# Designing an Antibody Around W77

W77 is the target's most distinctive feature at this site: a large, flat aromatic residue in a loop. Around it lie helix residues L36, K37, L40, F69 and K72, and loop residues including T76, R102 and Q105. The site is therefore part greasy, part charged.

The target is a DUF4180 domain-containing protein from Chlorobiaceae. The binder is an antibody Fv, with chains VH and VL, each numbered sequentially from its first residue. Every structure and every outcome here is a model's opinion of the interface; nothing was measured at the bench.

Each candidate is compared with the reference, the best design up to that point. A candidate predicted to bind better becomes the new reference; otherwise the reference stays. Try guessing before reading each answer.

Target: MGIQYTLKIDGDILFVTASGSDESPSDVEEYTSALLKICLENGVRRALCDETAVTTSLNTLDTYEIGMFLSKTIPTWLKIAIVFDPDTSFDLRFFESLVVNRGQQIKIFADTGSAMTWLLD

Starting design, the first reference: VH: EVQLLESGGGLVQPGGSLRLSCAASGFTINDYAMSWVRQAPGKGLEWVSAILAGVNIGYYADSVKGRFTISRDNSKNTLYLQMNSLRDEDTAVYYCAKEPEDGSGNVLEDWGQGTLVTVSS VL: DIQMTQSPSSLSASVGDRVTITCQASQDIRKYLNWYQQRPGKAPKLLIFEATSLQTGVPSRFSGSGSGTDFTFTISSLQPEDIATYYCQQGAGPRATFGQGTKLEIK

Predicted complex (target, then binder):
Amino acid sequence: MGIQYTLKIDGDILFVTASGSDESPSDVEEYTSALLKICLENGVRRALCDETAVTTSLNTLDTYEIGMFLSKTIPTWLKIAIVFDPDTSFDLRFFESLVVNRGQQIKIFADTGSAMTWLLD
Amino acid sequence: EVQLLESGGGLVQPGGSLRLSCAASGFTINDYAMSWVRQAPGKGLEWVSAILAGVNIGYYADSVKGRFTISRDNSKNTLYLQMNSLRDEDTAVYYCAKEPEDGSGNVLEDWGQGTLVTVSS
Amino acid sequence: DIQMTQSPSSLSASVGDRVTITCQASQDIRKYLNWYQQRPGKAPKLLIFEATSLQTGVPSRFSGSGSGTDFTFTISSLQPEDIATYYCQQGAGPRATFGQGTKLEIK
């Protein structure tokens, strides 16, 4: 039903491995809200979200809506690295530009190593 | 113009309950993170609770966690603080505050005038 | 939680004086430090956010500086209406914390 995930907390970092499908903005919003609750309940300030196994049918309007939701809802102190399949047709550059213009620390990577390096910096 | 009006304070016995309200005007309450901050007589400011913009996710200071619940009613444009199991140390003026649109970094941009809660036998 | 220590806890100064209040965080909070003014009997008012940014409508005699753990709030020329208690507050994590306050009086 939308996005499934497993998670592990190690110190100040939430590690998420997600799968399933992003078929509407509400699928992403539900997933994001669940992760935020976990971060707040556990005092976690950093998250690495491996979304390489998430498939997406989101269009440009869906992407814009999600970007606006994230930029409104994610606190600026929470640092989030998202790892996407590098072969995805999803417009990663457009999405990234939407989420970073309000001071949120959200960044997209093609691999976990680069994501961890940025997340720990 | 942004206005925040707190109400619902009063005298209550230890162990009692009280619900504070913060009526907002000049903005849509769901679009902003909102906070409660209290000030005991003659003392400094203490952050109590906040609720994220766009989602129903609240978080709390350790001193009130499990006893207080923050919420909002978007149809009434009103923020609430449900306070249960009240103690003498909860005696304070309670302020609601609005955070800025930009995904809040716990900046308390606009404040109400406060409502007094007195917990006494 | 991140602890905030203000200095001094109180001070007296004359109209026209330069006033400086400091705030120290128990860990690095980068620029996420805000300053508030609370006049007697009134609600707090945001003066400065993100260490150095002046809130709209706040007189230019108020300023802030610093980053990391050490922050400074300055009133360049004290006015009678500046009698208040001043608070720093960190916004660098899920739980905001305030300094204990600095009570400013006019001699």

## VH S to Y at 104, VH N to F at 106

Q: What happens when two small polar residues of CDR-H3 both become large aromatics?

A: The candidate is predicted to bind far worse, so the reference stays. In the reference, the backbone of S104 hydrogen-bonds to the target's T76, and N106 lightly brushes W77. The model cannot place the new side chains reliably. Crowding from two bulky rings may contribute, but the pair cannot be separated.

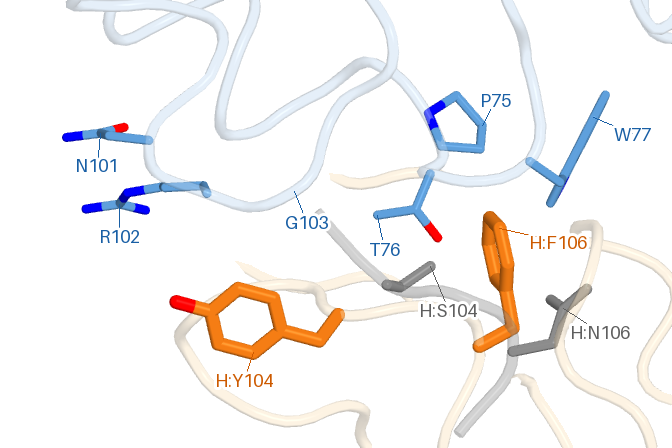
VH S to Y at 104 and N to F at 106, laid onto the earlier design's pose: old side chains gray, new ones orange, and target residues P75, T76, W77, N101, R102 and G103 blue. Each close-up shows one of several predicted models, with close polar atoms joined by dashes; the discussion ignores those that don't recur across predictions.

## VH Y to F at 59, VH D to E at 102

Q: Can Y59 in CDR-H2 lose its hydroxyl while D102 in CDR-H3 grows slightly longer?

A: This pair is predicted to be strongly damaging, and it is set aside. Y59 rests against the target's L40, while D102 makes only light contact with S71, T76, R102 and Q104. Neither replacement has a dependable position in the model, so the contacts do not explain why such modest mutations cost so much.

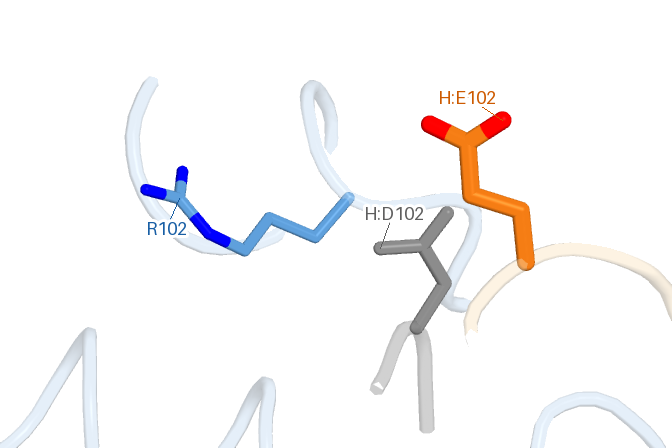
VH D to E at 102, shown with target residue R102.

## VH E to Q at 101, VH G to V at 103

Q: What if CDR-H3 gives up a negative charge at 101 and gains a branched side chain at 103?

A: Binding is predicted to be far worse, and the reference is unchanged. E101 forms a salt bridge with the target's R102, and G103 shares a backbone-to-backbone hydrogen bond with T76. Neutral glutamine cannot form that salt bridge, which probably hurts, though the valine may matter as much. The new contacts are not modelled with confidence.

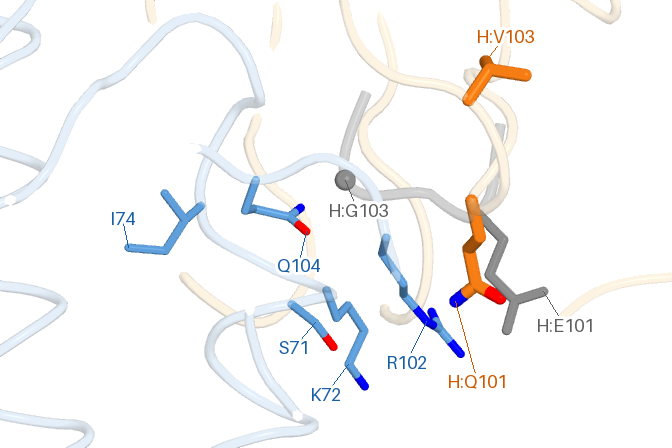
VH G to V at 103 and E to Q at 101, laid onto the earlier design's pose, with target residues S71, K72, I74, R102 and Q104.

## VH G to L at 54, VL P to M at 94

Q: What do two larger hydrophobic side chains do, one in CDR-H2 and one in CDR-L3?

A: Together they are predicted to be advantageous, and both enter the reference. G54 only grazes the target's T73; L54 lies against F69 and K72. P94 touches W77; M94 keeps that contact and adds L40 and G43. Extra greasy surface plausibly suits this patch, but the two contributions are not isolated.

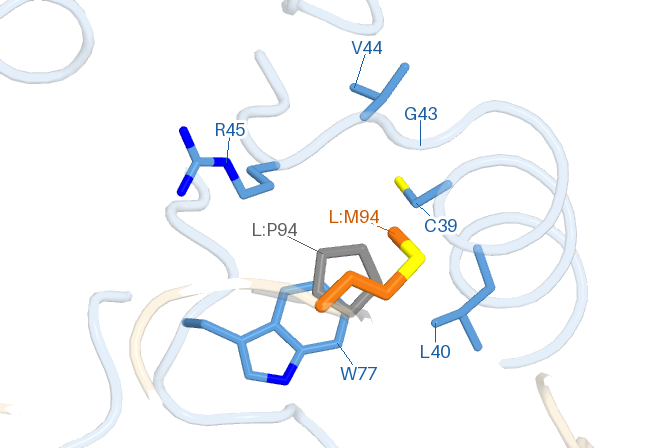
VL P to M at 94, with target residues C39, L40, G43, V44, R45 and W77.

## VH V to I at 55

Q: Does a slightly larger aliphatic side chain help in the middle of CDR-H2?

A: No: it is predicted to bind worse, and V55 remains. Valine contacts the target's F69 and T73. Isoleucine keeps both and adds S33, yet L52 loses P75 and the A53 backbone loses its hydrogen bond to T73. The extra bulk may disturb these neighbors.

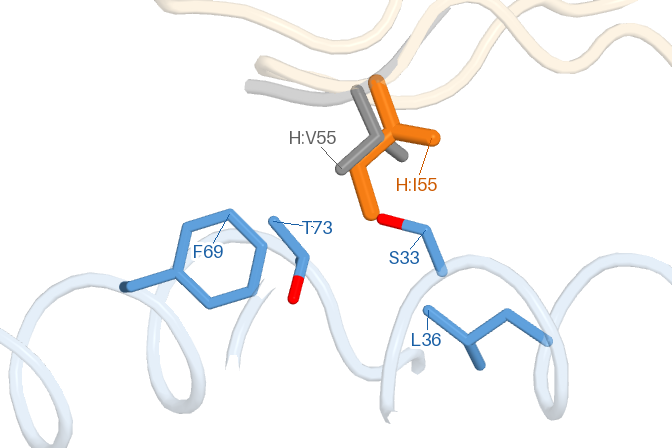
VH V to I at 55, with target residues S33, L36, F69 and T73.

## VL G to W at 91, VL R to H at 95

Q: What follows when CDR-L3 takes a tryptophan at 91 and swaps arginine for histidine at 95?

A: The pair is predicted to bind better and is carried forward. Its own contacts explain little: W91 merely skims the target's W77, as G91 did, and position 95 has no steady contact before or after. Elsewhere, VH Y59 gains contact with W77 and N106 gains a hydrogen bond to T76, while the G105 backbone loses one to T76.

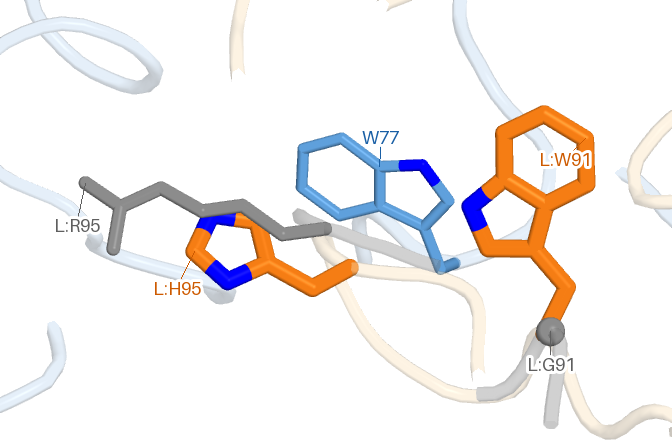
VL G to W at 91 and R to H at 95, with target residue W77.

## VH L to S at 52, VH Y to V at 59

Q: Can CDR-H2 manage with a small polar residue at 52 and a small aliphatic one at 59?

A: This candidate is predicted to be strongly damaging, so both original residues stay. L52 lies against the target's L36, L40 and P75, and Y59 against L40 and W77. Both mutations remove side-chain bulk from a greasy area, a likely cost, although neither replacement is confidently placed and the blame cannot be divided.

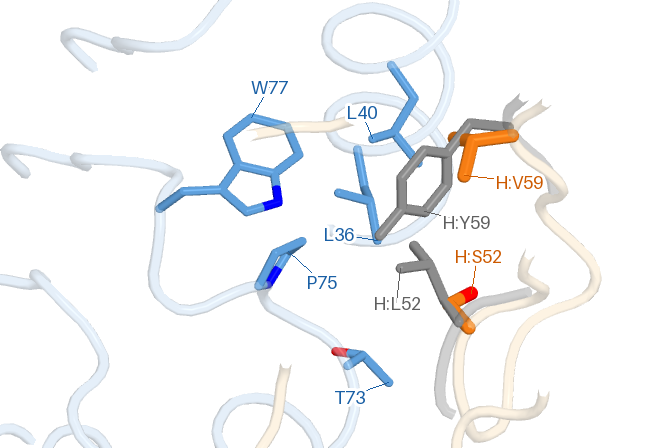
VH L to S at 52 and Y to V at 59, with target residues L36, L40, T73, P75 and W77.

## VL R to V at 30, VL Y to A at 32

Q: What if CDR-L1 trades two large polar-capable side chains for small hydrophobic ones?

A: It is predicted to bind worse, and the reference holds. R30 hydrogen-bonds to the target's Q105, which Y32 also touches lightly. Neither replacement keeps a steady contact, and VH N106 loses its hydrogen bond to T76. Valine's side chain cannot hydrogen-bond to Q105, a possible part of the cost.

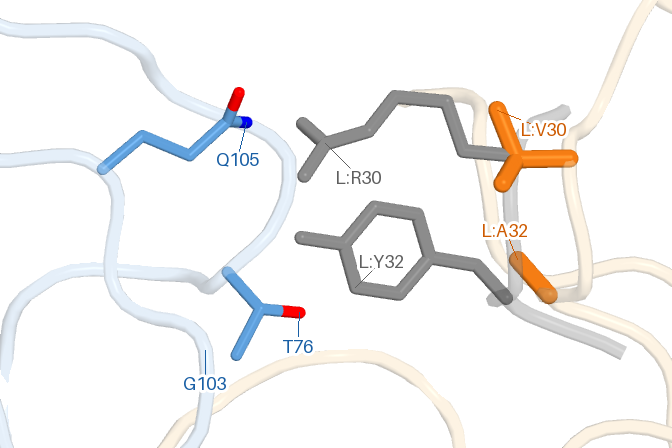
VL R to V at 30 and Y to A at 32, with target residues T76, G103 and Q105.

## VH Y to K at 59

Q: Changed alone, can Y59 become a long, positively charged lysine?

A: The mutation is predicted to be strongly damaging and is dropped. K59 still reaches the target's L40 but loses W77, while L52 lets go of L36 and L40. New contacts, including a salt bridge from D102 to R102, do not compensate. Swapping an aromatic ring for a charged chain probably suits this greasy spot poorly.

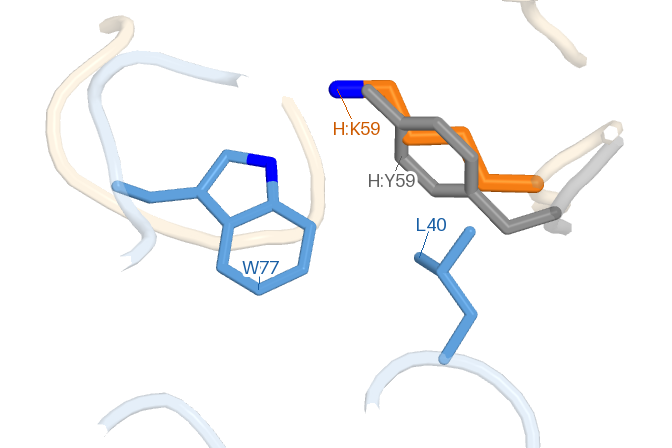
VH Y to K at 59, with target residues L40 and W77.

## VH Y to D at 59

Q: Does a short, negative side chain fare differently at the same position?

A: It is still predicted to bind worse, though the drop is smaller than with lysine; Y59 stays. D59 keeps L40 and loses W77, and L52 again loses L36 and L40. Several contacts appear elsewhere, including a backbone hydrogen bond from G103 to R102. Losing the aromatic ring is the likely shared problem.

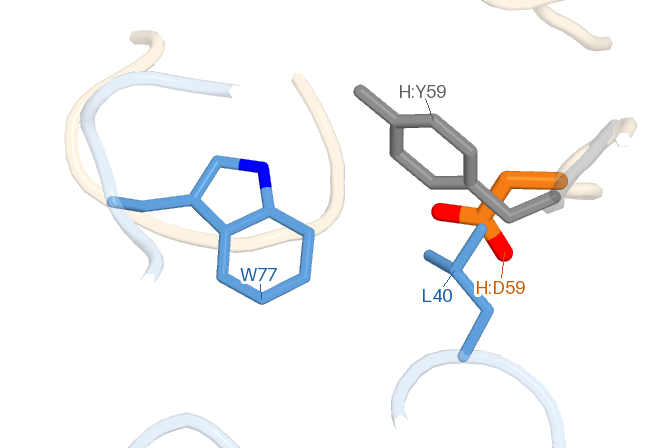
VH Y to D at 59, with target residues L40 and W77.

## VH A to L at 53, VL K to F at 31

Q: Can CDR-H2 take a larger residue at 53 while CDR-L1 gains an aromatic at 31?

A: The pair is predicted to bind far worse, and the reference stands. The A53 backbone hydrogen-bonds to the target's T73; L53 touches K72 instead. L52 loses L36 and P75, and V55 loses T73. Position 31 has no steady contact either way. Leucine's size may push neighbors aside, but the test is not a clean one.

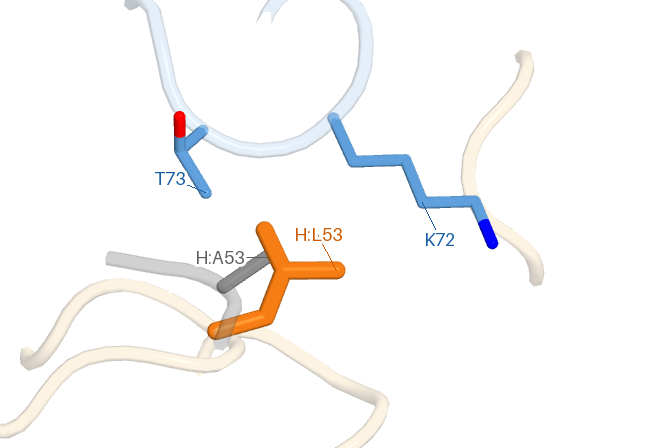
VH A to L at 53, with target residues K72 and T73.

## VL Y to G at 32

Q: What if the side chain at VL 32 is simply removed?

A: The mutation is predicted to be tolerated, with little change, and the reference keeps its tyrosine. Y32 only brushes the target's Q105, so there is little to lose. VH E101 gains a salt bridge with K72, while N106 loses its hydrogen bond to T76.

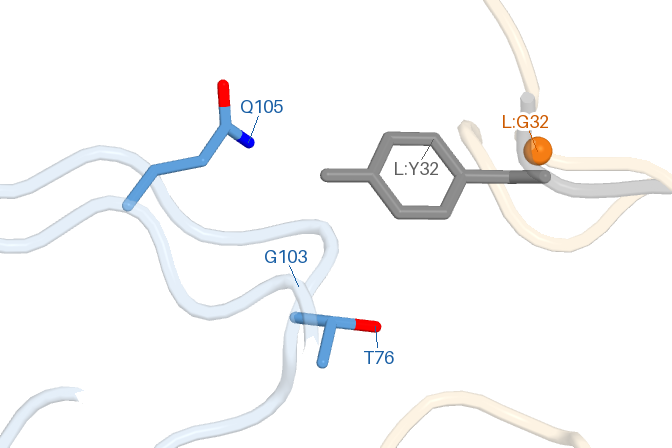
VL Y to G at 32, with target residues T76, G103 and Q105.

## VL Y to R at 32

Q: And if the same position receives a long, positively charged arginine?

A: This one is predicted to be advantageous and joins the reference. R32's side chain hydrogen-bonds to the backbone of the target's T76 and rests against that residue. VH Y59 gains a hydrogen bond to W77 and E101 a salt bridge with K72, although L52 loses L40 and N106 loses T76. Arginine's length and polarity plausibly help it reach T76.

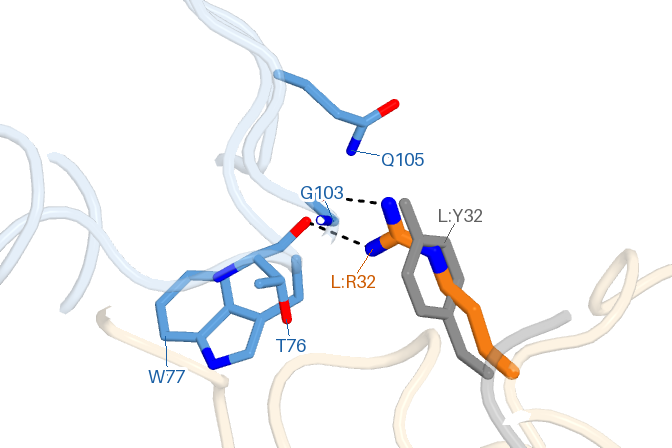
VL Y to R at 32, with target residues T76, W77, G103 and Q105.

## VH A to N at 53

Q: Tested alone, can A53 become a polar asparagine?

A: It is predicted to bind far worse, and alanine remains. A53 touches the target's K72, and its backbone hydrogen-bonds to T73. N53 still touches K72, and its side chain hydrogen-bonds to the backbone of K72 and T73. On paper that looks favorable, so the contacts do not explain the drop; asparagine's larger size is one possible cause.

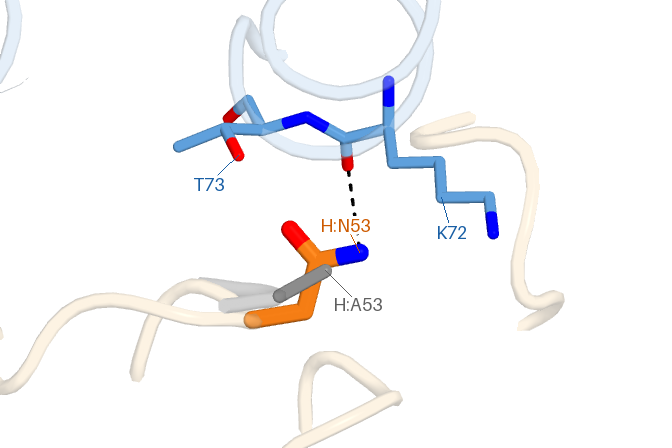
VH A to N at 53, with target residues K72 and T73.

## VH D to S at 31, VL R to I at 30

Q: Can CDR-H1 lose a negative charge while CDR-L1 loses a positive one?

A: The pair is predicted to be tolerated, at about the reference's level, so it is not adopted. In this reference D31 only skims the target's K72, as S31 does, and R30 only skims Q105, which I30 no longer reaches. D102 gains a salt bridge with R102. Weak starting contacts probably leave little to lose.

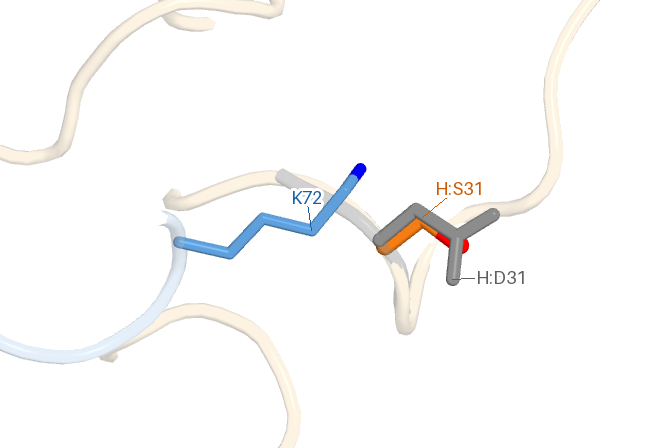
VH D to S at 31, with target residue K72.

## VH D to N at 102, VH S to H at 104

Q: How does CDR-H3 respond to a neutral residue at 102 and a ring at 104?

A: Predicted binding is essentially unchanged, and the reference stays. D102 has only light contacts; N102 settles against the target's N101. At 104 the backbone hydrogen bond to T76 survives, which may help explain the tolerance. E101 loses its salt bridge with K72 at no clear cost.

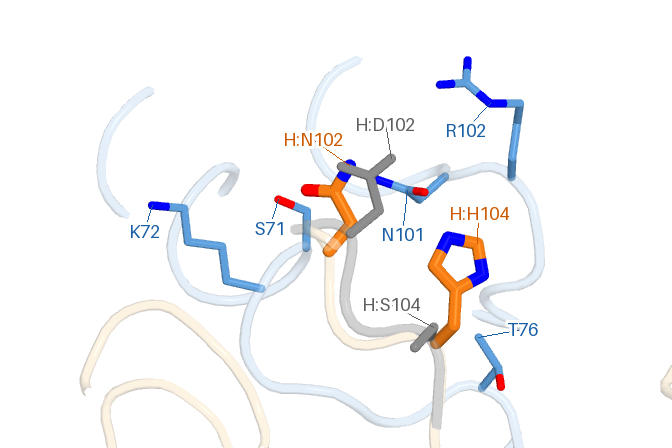
VH D to N at 102 and S to H at 104, with target residues S71, K72, T76, N101 and R102.

## The design that comes out ahead

The overall best is the candidate with VL R32, which also carries VH L54 and VL M94, W91 and H95. It is predicted to bind far better than the starting design, with a confidently modelled interface.

Final design: VH: EVQLLESGGGLVQPGGSLRLSCAASGFTINDYAMSWVRQAPGKGLEWVSAILALVNIGYYADSVKGRFTISRDNSKNTLYLQMNSLRDEDTAVYYCAKEPEDGSGNVLEDWGQGTLVTVSS VL: DIQMTQSPSSLSASVGDRVTITCQASQDIRKRLNWYQQRPGKAPKLLIFEATSLQTGVPSRFSGSGSGTDFTFTISSLQPEDIATYYCQQWAGMHATFGQGTKLEIK

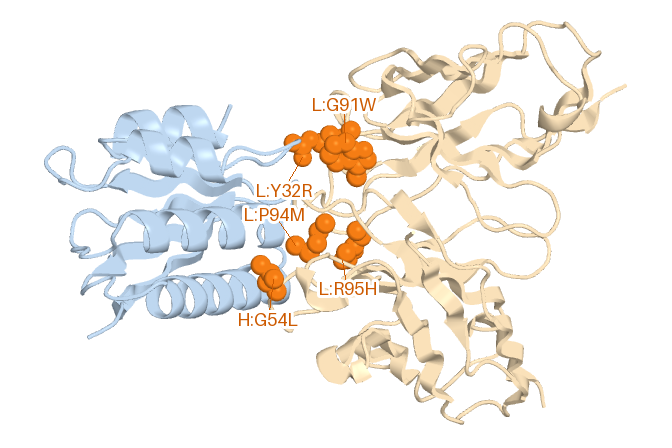
The whole final complex, target pale blue and binder pale orange, with side chains that differ from the start as orange spheres.

## What this target wants from a binder

The predictions favor a CDR-H2 that covers the greasy patch. Keep an aromatic tyrosine at VH 59, against the target's L40 and W77: lysine and aspartate each fare worse alone, and the pairs containing phenylalanine or valine also fail. Keep valine at 55 and small alanine at 53. Leucine at 52 looks valuable, though it was tested only alongside a change at 59.

Hydrophobic side chains at VH 54 and VL 94 are favored as a pair, reaching F69, L40 and W77. VL W91 and H95 also help as a pair, for reasons the contacts leave unclear. At VL 32, a long, polar arginine that reaches T76 is preferred; glycine there merely holds level.

In CDR-H3, the backbone contact of S104 with T76 deserves protection. Keeping E101 and G103 is prudent, though their separate roles are unresolved, and the E101 salt bridge with K72 seems dispensable. Above all, avoid charge at VH 59 and added bulk at VH 53 or 55.